# Reshaping a nanobody against a Streptomyces DUF4232 protein

The target was a DUF4232 domain-containing protein from Streptomyces: MRTTPAAVTAALVAALTLTACGDSSDTPGTSDEDTASGAAGGKVTACAADKLTVGFGPSNAAPAAGDTGNIPVTLTNTGSTCTLQGVPDTEVHSGDSSWTVSTEEGAAEPKLTLAENAAASFTITYVRGAAGDPEQAVRPERVEFRLPGGGTAQSYAWPDAEVAVKSAEELDMTVSPFLPSGD

The starting nanobody, numbered sequentially rather than by an antibody scheme: QVQLQESGGGLVQAGGSLRLSCAVSGSVFSIYIADWYRQAPGKQRELVASLANSGYTNYADSVKGRFTITRDNAKNTVYLQMNSLKPEDTAVYYCHAFIATPDRPLKLDPYWGQGTQVTVSS

Structure prediction before any mutation:
Amino acid sequence: MRTTPAAVTAALVAALTLTACGDSSDTPGTSDEDTASGAAGGKVTACAADKLTVGFGPSNAAPAAGDTGNIPVTLTNTGSTCTLQGVPDTEVHSGDSSWTVSTEEGAAEPKLTLAENAAASFTITYVRGAAGDPEQAVRPERVEFRLPGGGTAQSYAWPDAEVAVKSAEELDMTVSPFLPSGD
Amino acid sequence: QVQLQESGGGLVQAGGSLRLSCAVSGSVFSIYIADWYRQAPGKQRELVASLANSGYTNYADSVKGRFTITRDNAKNTVYLQMNSLKPEDTAVYYCHAFIATPDRPLKLDPYWGQGTQVTVSS
């Protein structure tokens, strides 16, 4: 009984047999290694910031101080197929002040391959602060994102409400890793 | 192409006043944040005044009570009213703004003017 299932899957291993050709290189390859995955040997490079179009929302508003708000951020690839992995470096700015936004701990960071016009997303999560006390809450004016590999930061108008202050150097705010958008 | 052009600088006696203008031309969706910076010879450029589209203002301590930033959205123009001028206000004044264009109304890009000289004689 169990053997039957195993036998079936073993066939997929034979799928590997497609390998013919390996090693070095050499032969095949050109793109090979297979690339093992057969992923295509192509030279798929990391996504470039100027080739990603960013969109916000719709957010789950935080109706009152102390509530949690969520802002989905969508990145649509307008260039050739590229890869995206990790967490965006995120800063929030108000007046002369800025804060680095903490990353969500423990979350998986899958490597995404985005074809032209495909999208990825991440989520900004924040605790709403009470307006009127700058030591307890900050009203962001703009948010900056930088891709994990570096490059130019992109600035956007902050789309939502005041954010609670967690400490002198930290807002009660996190960003998630990039995930596939739209199933 | 979006461009910023300052005007209204010049020579003024201590205690006098000047009003700087920054005209924003080109295809503008919004002037989201507008700023004035200044740079005196041999010094780093410093923020003087900032105005967010919410109306919130911020001023350097050295100019509080003497300088006022305003804007006229119908004319896409930002102003700096400078009163009770002192010799230490002598600098090149620069307009700076985060501006969105109609094709990307949430994307903010920074723009700088070329500067206007303000000289305050004692």

Every structure and outcome here comes from computation, and no affinity was measured.

## CDR2 and CDR3

The first step changed the binder's Ala52 to His and Leu106 to Tyr. Ala52, in CDR2, had only grazed target Glu141, while Leu106, in CDR3, had made a backbone-to-backbone hydrogen bond with target Ala157. The pair ranked higher and became the template, the design on which further substitutions were made.

His52 reached the target's Gly95 and hydrogen-bonded to its Glu141. Tyr106 kept the backbone bond and added contact with target Pro159, and binder Tyr56 gained a hydrogen bond to target Asp96. Either larger side chain could have helped by bridging a gap.

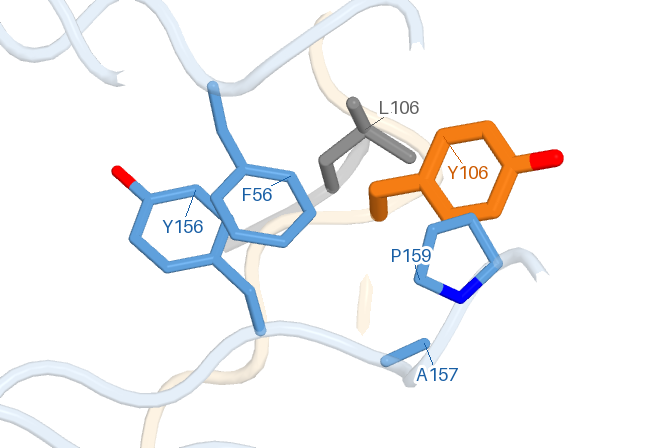
Leu106 to Tyr near target Phe56, Tyr156, Ala157 and Pro159, with the old side chain gray, the new one orange and target residues blue. Only one of the repeated predictions is pictured each time, with dashes for its possible hydrogen bonds; only those that persist from model to model count as bonds in the text.

Next came Tyr56 to His in CDR2 and Ala100 to Glu in CDR3. Tyr56 had rested against the target's Gly95 and Asp96, hydrogen-bonding to the latter, whereas Ala100 had no stable contact. The modelled interface improved greatly, and both substitutions entered the template.

His56 merely brushed target Glu141, and Glu100 found no lasting partner. The binder's Leu47 and Asn58 now met the target's Asp96 and Gly95, respectively, while its His52 and Ser54 lost hydrogen bonds to Glu141. These contacts do not readily explain so large a gain.

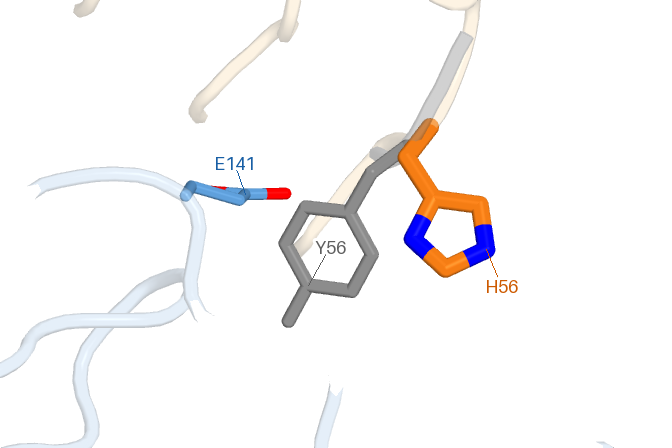
Tyr56 to His near target Glu141, with the old binder laid onto the new pose.

## The target's strands around Arg142 and Ala157

Binder Leu108 was then changed to Tyr. This CDR3 leucine had nestled against the target's Arg142, Ser155, Tyr156 and Ala157, and its backbone had paired with that of Ser155. The variant ranked far lower and could not be placed reliably on the target. A long, rigid ring may not fit where the branched leucine sat.

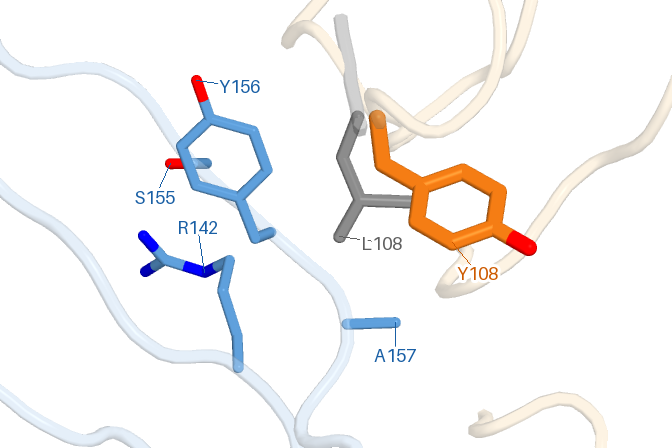
Leu108 to Tyr, laid onto the earlier pose beside target Arg142, Ser155, Tyr156 and Ala157.

The following step combined Tyr32 to Leu in CDR1 with Arg104 to Thr in CDR3. Tyr32 had lain against target Glu141 and Ala157 and hydrogen-bonded to the Glu141 backbone; Arg104 had just skimmed target Thr53. Together they were predicted to be severely damaging, leaving no trustworthy pose. Leucine lacks tyrosine's ring and hydroxyl, a plausible cause, though Thr104 may have contributed.

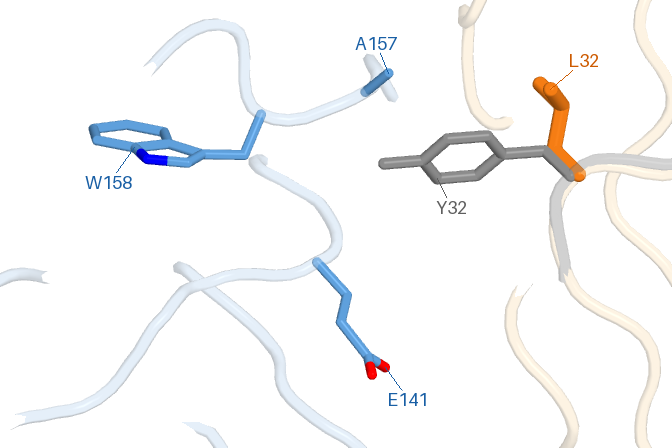
Tyr32 to Leu, laid onto the earlier pose beside target Glu141, Ala157 and Trp158.

## CDR3 near the target's Phe56 and Pro159

Another step changed the binder's Arg104 to Gly and Tyr106 to Leu. Arg104 had only its faint contact with target Thr53, but Tyr106 now touched the target's Phe56, Tyr156, Ala157 and Pro159. The modelled interface deteriorated.

Gly104 had no consistent contact, and Leu106 kept the backbone bond and its neighbours except Tyr156. Either that loss or a floppier, glycine-containing loop could have been responsible.

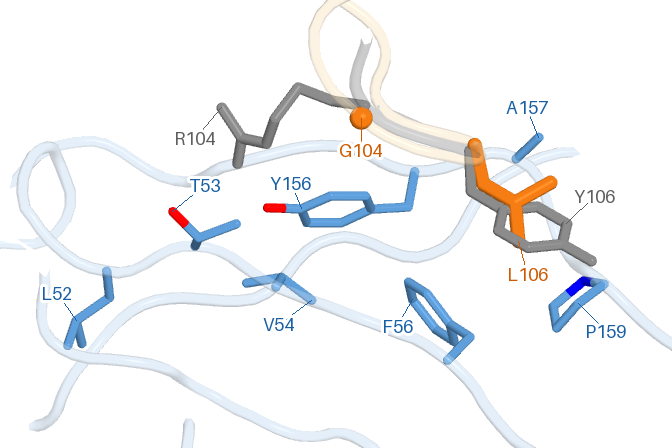
Tyr106 to Leu and Arg104 to Gly near target Thr53, Phe56, Tyr156, Ala157 and Pro159.

Changing Tyr106 to Ile on its own probed the same hydrophobic patch, beside the backbone bond to target Ala157. This design ranked much lower, and its placement was uncertain. Isoleucine branches right next to the backbone, which might crowd the pairing or leave the patch poorly covered.

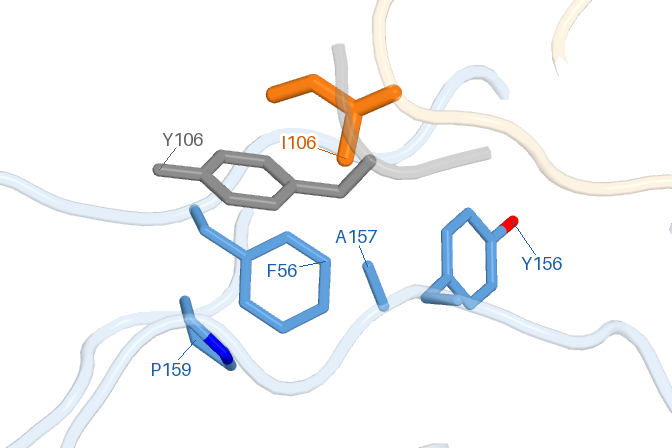
Tyr106 to Ile, laid onto the earlier pose beside target Phe56, Tyr156, Ala157 and Pro159.

The binder's Tyr106, with those same partners, was then changed to Leu alone. The substitution was predicted to be tolerated, ranking about level with the template, which kept its tyrosine.

Leu106 preserved the hydrophobic contacts and the backbone bond. The position therefore seemed to need a suitable shape more than an aromatic ring. This also implicated Gly104, alone or together with Leu106, in the earlier decline.

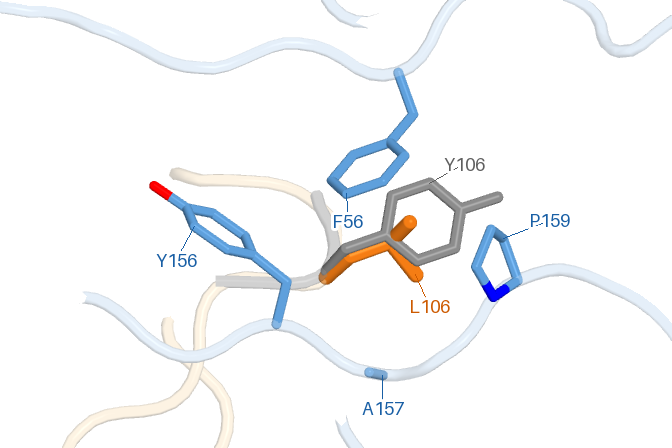
Tyr106 to Leu near target Phe56, Tyr156, Ala157 and Pro159.

## CDR1 and the target's Glu141

Binder Tyr32, which spanned target Glu141 and Ala157 and bonded to the Glu141 backbone, was changed to Gly. The design fell far down the ranking, with no dependable pose. Removing this side chain alone was enough, suggesting that the tyrosine anchored CDR1, although glycine may also have loosened the loop.

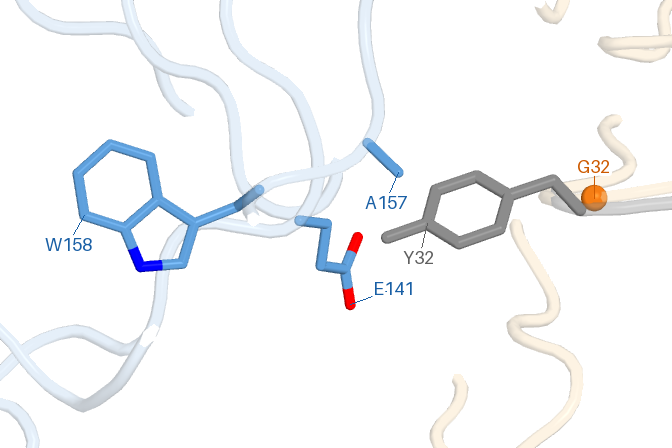
Tyr32 to Gly, laid onto the earlier pose beside target Glu141, Ala157 and Trp158.

## The strand from target Gln154 to Ala157

In CDR3, Lys107 to Ile replaced a residue that had hydrogen-bonded to target Gln154 and leaned on target Tyr156. The result ranked lower.

Ile107 touched both residues but could not make the side-chain hydrogen bond. New bonds formed from binder Leu108 and Asp109 to target Gln154, and from binder Tyr32 to the target's Trp158 backbone. However, Tyr106 lost its packing against target Ala157, and Leu108 its contact with target Arg142. The extra bonds apparently did not make up for the lost lysine and looser fit.

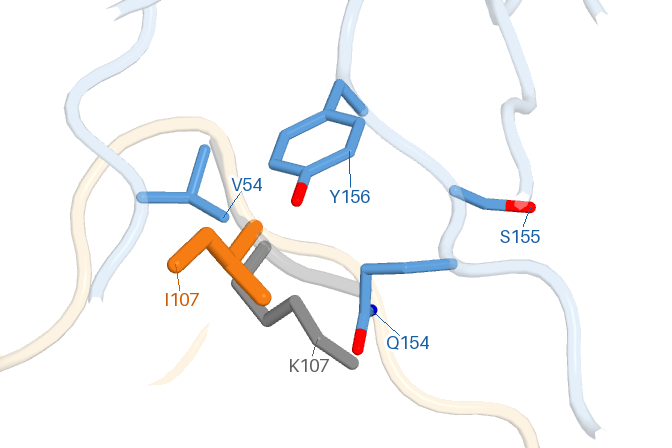
Lys107 to Ile near target Val54, Gln154, Ser155 and Tyr156.

Leu108 to His revisited the binder residue tucked between target Arg142 and the Ser155 to Ala157 stretch. It was predicted to be highly damaging, and no convincing complex emerged. Histidine is smaller than tyrosine, so its flat shape or polarity may have mattered more than bulk.

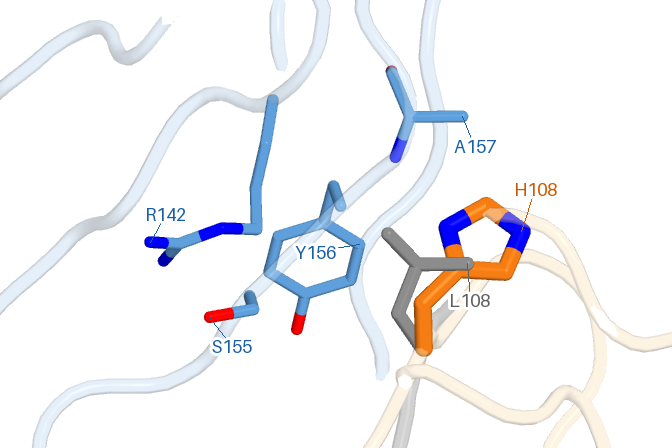
Leu108 to His, laid onto the earlier pose beside target Arg142, Ser155, Tyr156 and Ala157.

The binder's Tyr32 to Asn and Lys107 to Asn were tried together. The tyrosine had been hydrogen-bonded to target Glu141, and the lysine to target Gln154. The modelled interface deteriorated sharply, and the pose became unreliable. Asparagine can form hydrogen bonds but may be too short to stand in for either residue; their effects could not be separated.

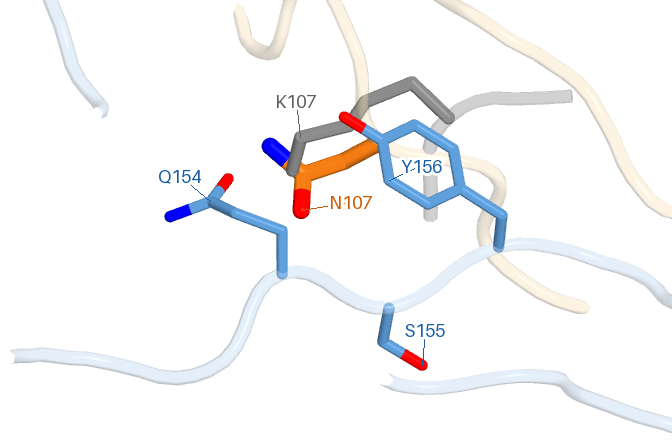
Lys107 to Asn near target Gln154, Ser155 and Tyr156.

The next step paired Lys107 to Trp with Leu108 to Tyr, altering the binder's contacts from target Gln154 through Ala157 and with Arg142. This variant ranked lower than the template.

The nanobody shifted: Trp107 lay against the target's Pro58 and Pro159, and Tyr108 had no persistent contact. Binder Asp35 gained a salt bridge to target Arg142, which binder Phe98 no longer touched, and Tyr32 traded its bond to target Glu141 for one to Arg139. The two rings seemingly favored a different, poorer arrangement.

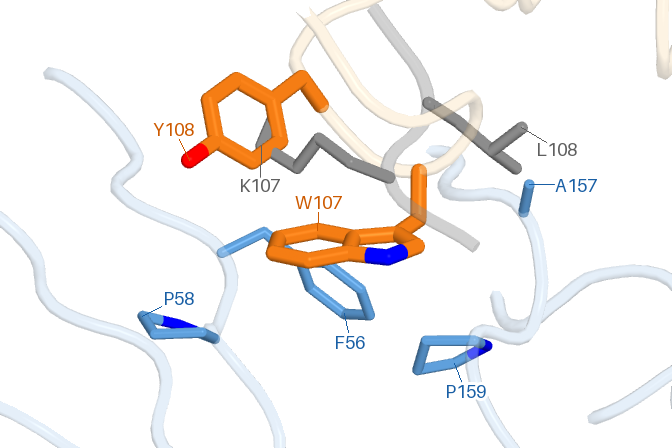
Lys107 to Trp and Leu108 to Tyr near target Phe56, Pro58, Ala157 and Pro159, with the old binder laid onto the new pose.

Lys107 to Trp was also combined with Phe98 to Val. The lysine had engaged target Gln154 and Tyr156, while Phe98, also in CDR3, had covered target Arg142 and Ser155. The combination ranked far lower and gave no credible pose. Valine cannot offer arginine an aromatic face, and tryptophan lacks lysine's flexible, charged tip, so either could have been costly.

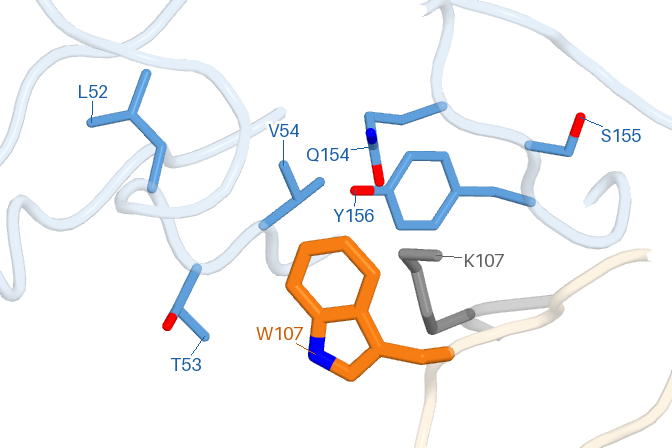
Lys107 to Trp, laid onto the earlier pose beside target Thr53, Val54, Gln154, Ser155 and Tyr156.

## The target's Gly95 loop and neighbouring strands

His52 to Arg in CDR2 was tried with Leu108 to Tyr. His52 had sat against target Glu141, and Leu108 against target Arg142 and the Ser155 strand. The prediction was strongly damaging, with the binding position unresolved. Tyr108 had done as much by itself, so this revealed little about Arg52.

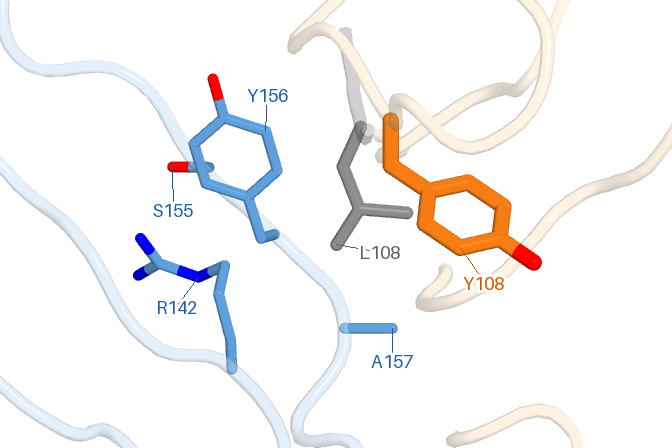
Leu108 to Tyr, laid onto the earlier pose beside target Arg142, Ser155, Tyr156 and Ala157.

Binder Asn58, a CDR2 residue touching target Gly95, was changed to Ser. The substitution was predicted to be advantageous and joined the template.

Ser58 kept the Gly95 contact and added a hydrogen bond to the backbone of target Asp96. Its shorter side chain probably placed a hydroxyl at a suitable distance from this loop.

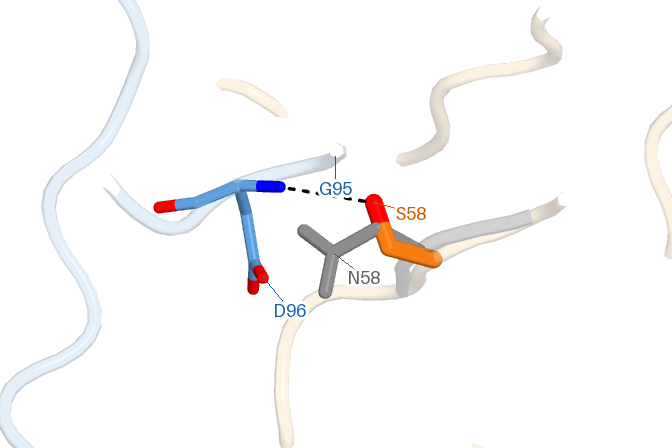
Asn58 to Ser near target Gly95 and Asp96, with the old binder laid onto the new pose.

Ser50 to Thr in CDR2 was then paired with Leu108 to Phe. Ser50 had lightly touched target Gly95, and Leu108 still held its place by target Arg142 and Ser155. The design ranked much lower, without a well-defined pose. This fitted the poor showing of rings at position 108, although Thr50 could not be excluded as a cause.

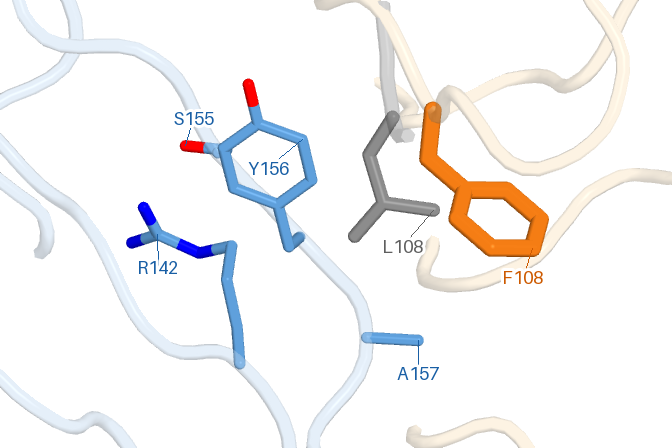
Leu108 to Phe, laid onto the earlier pose beside target Arg142, Ser155, Tyr156 and Ala157.

## The whole interface

The best design carried Ala52 to His, Tyr56 to His, Asn58 to Ser, Ala100 to Glu and Leu106 to Tyr. It ranked far higher than the start and had a confidently predicted interface.

Its sequence was: QVQLQESGGGLVQAGGSLRLSCAVSGSVFSIYIADWYRQAPGKQRELVASLHNSGHTSYADSVKGRFTITRDNAKNTVYLQMNSLKPEDTAVYYCHAFIETPDRPYKLDPYWGQGTQVTVSS

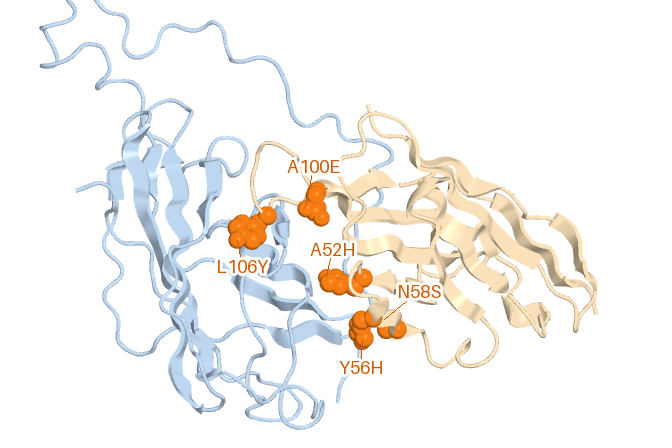
The final complex, with the target pale blue, the binder pale orange and side chains that differ from the start as orange spheres.

The predictions favor a binder whose CDR3 backbone pairs with the target's Ser155 and Ala157. Along that loop they favor Tyr or Leu at 106 against the target's Phe56 and Pro159, Lys at 107 reaching target Gln154, and Leu at 108 beside target Arg142. Binder Phe98 also covered Arg142, though it was never changed alone.

In CDR1, they favor Tyr32 for its packing and its bond to the target's Glu141 backbone. In CDR2, they favor a small hydroxyl at 58 for the target's Asp96 backbone. In the final model His52 touched target Glu141 and His56 hydrogen-bonded to it, but neither histidine's benefit, nor that of binder Glu100, was isolated.

The predictions argue against shrinking the binder's Tyr32, placing Ile at 106 or 107, putting a ring at 108 and, less certainly, using Gly at 104.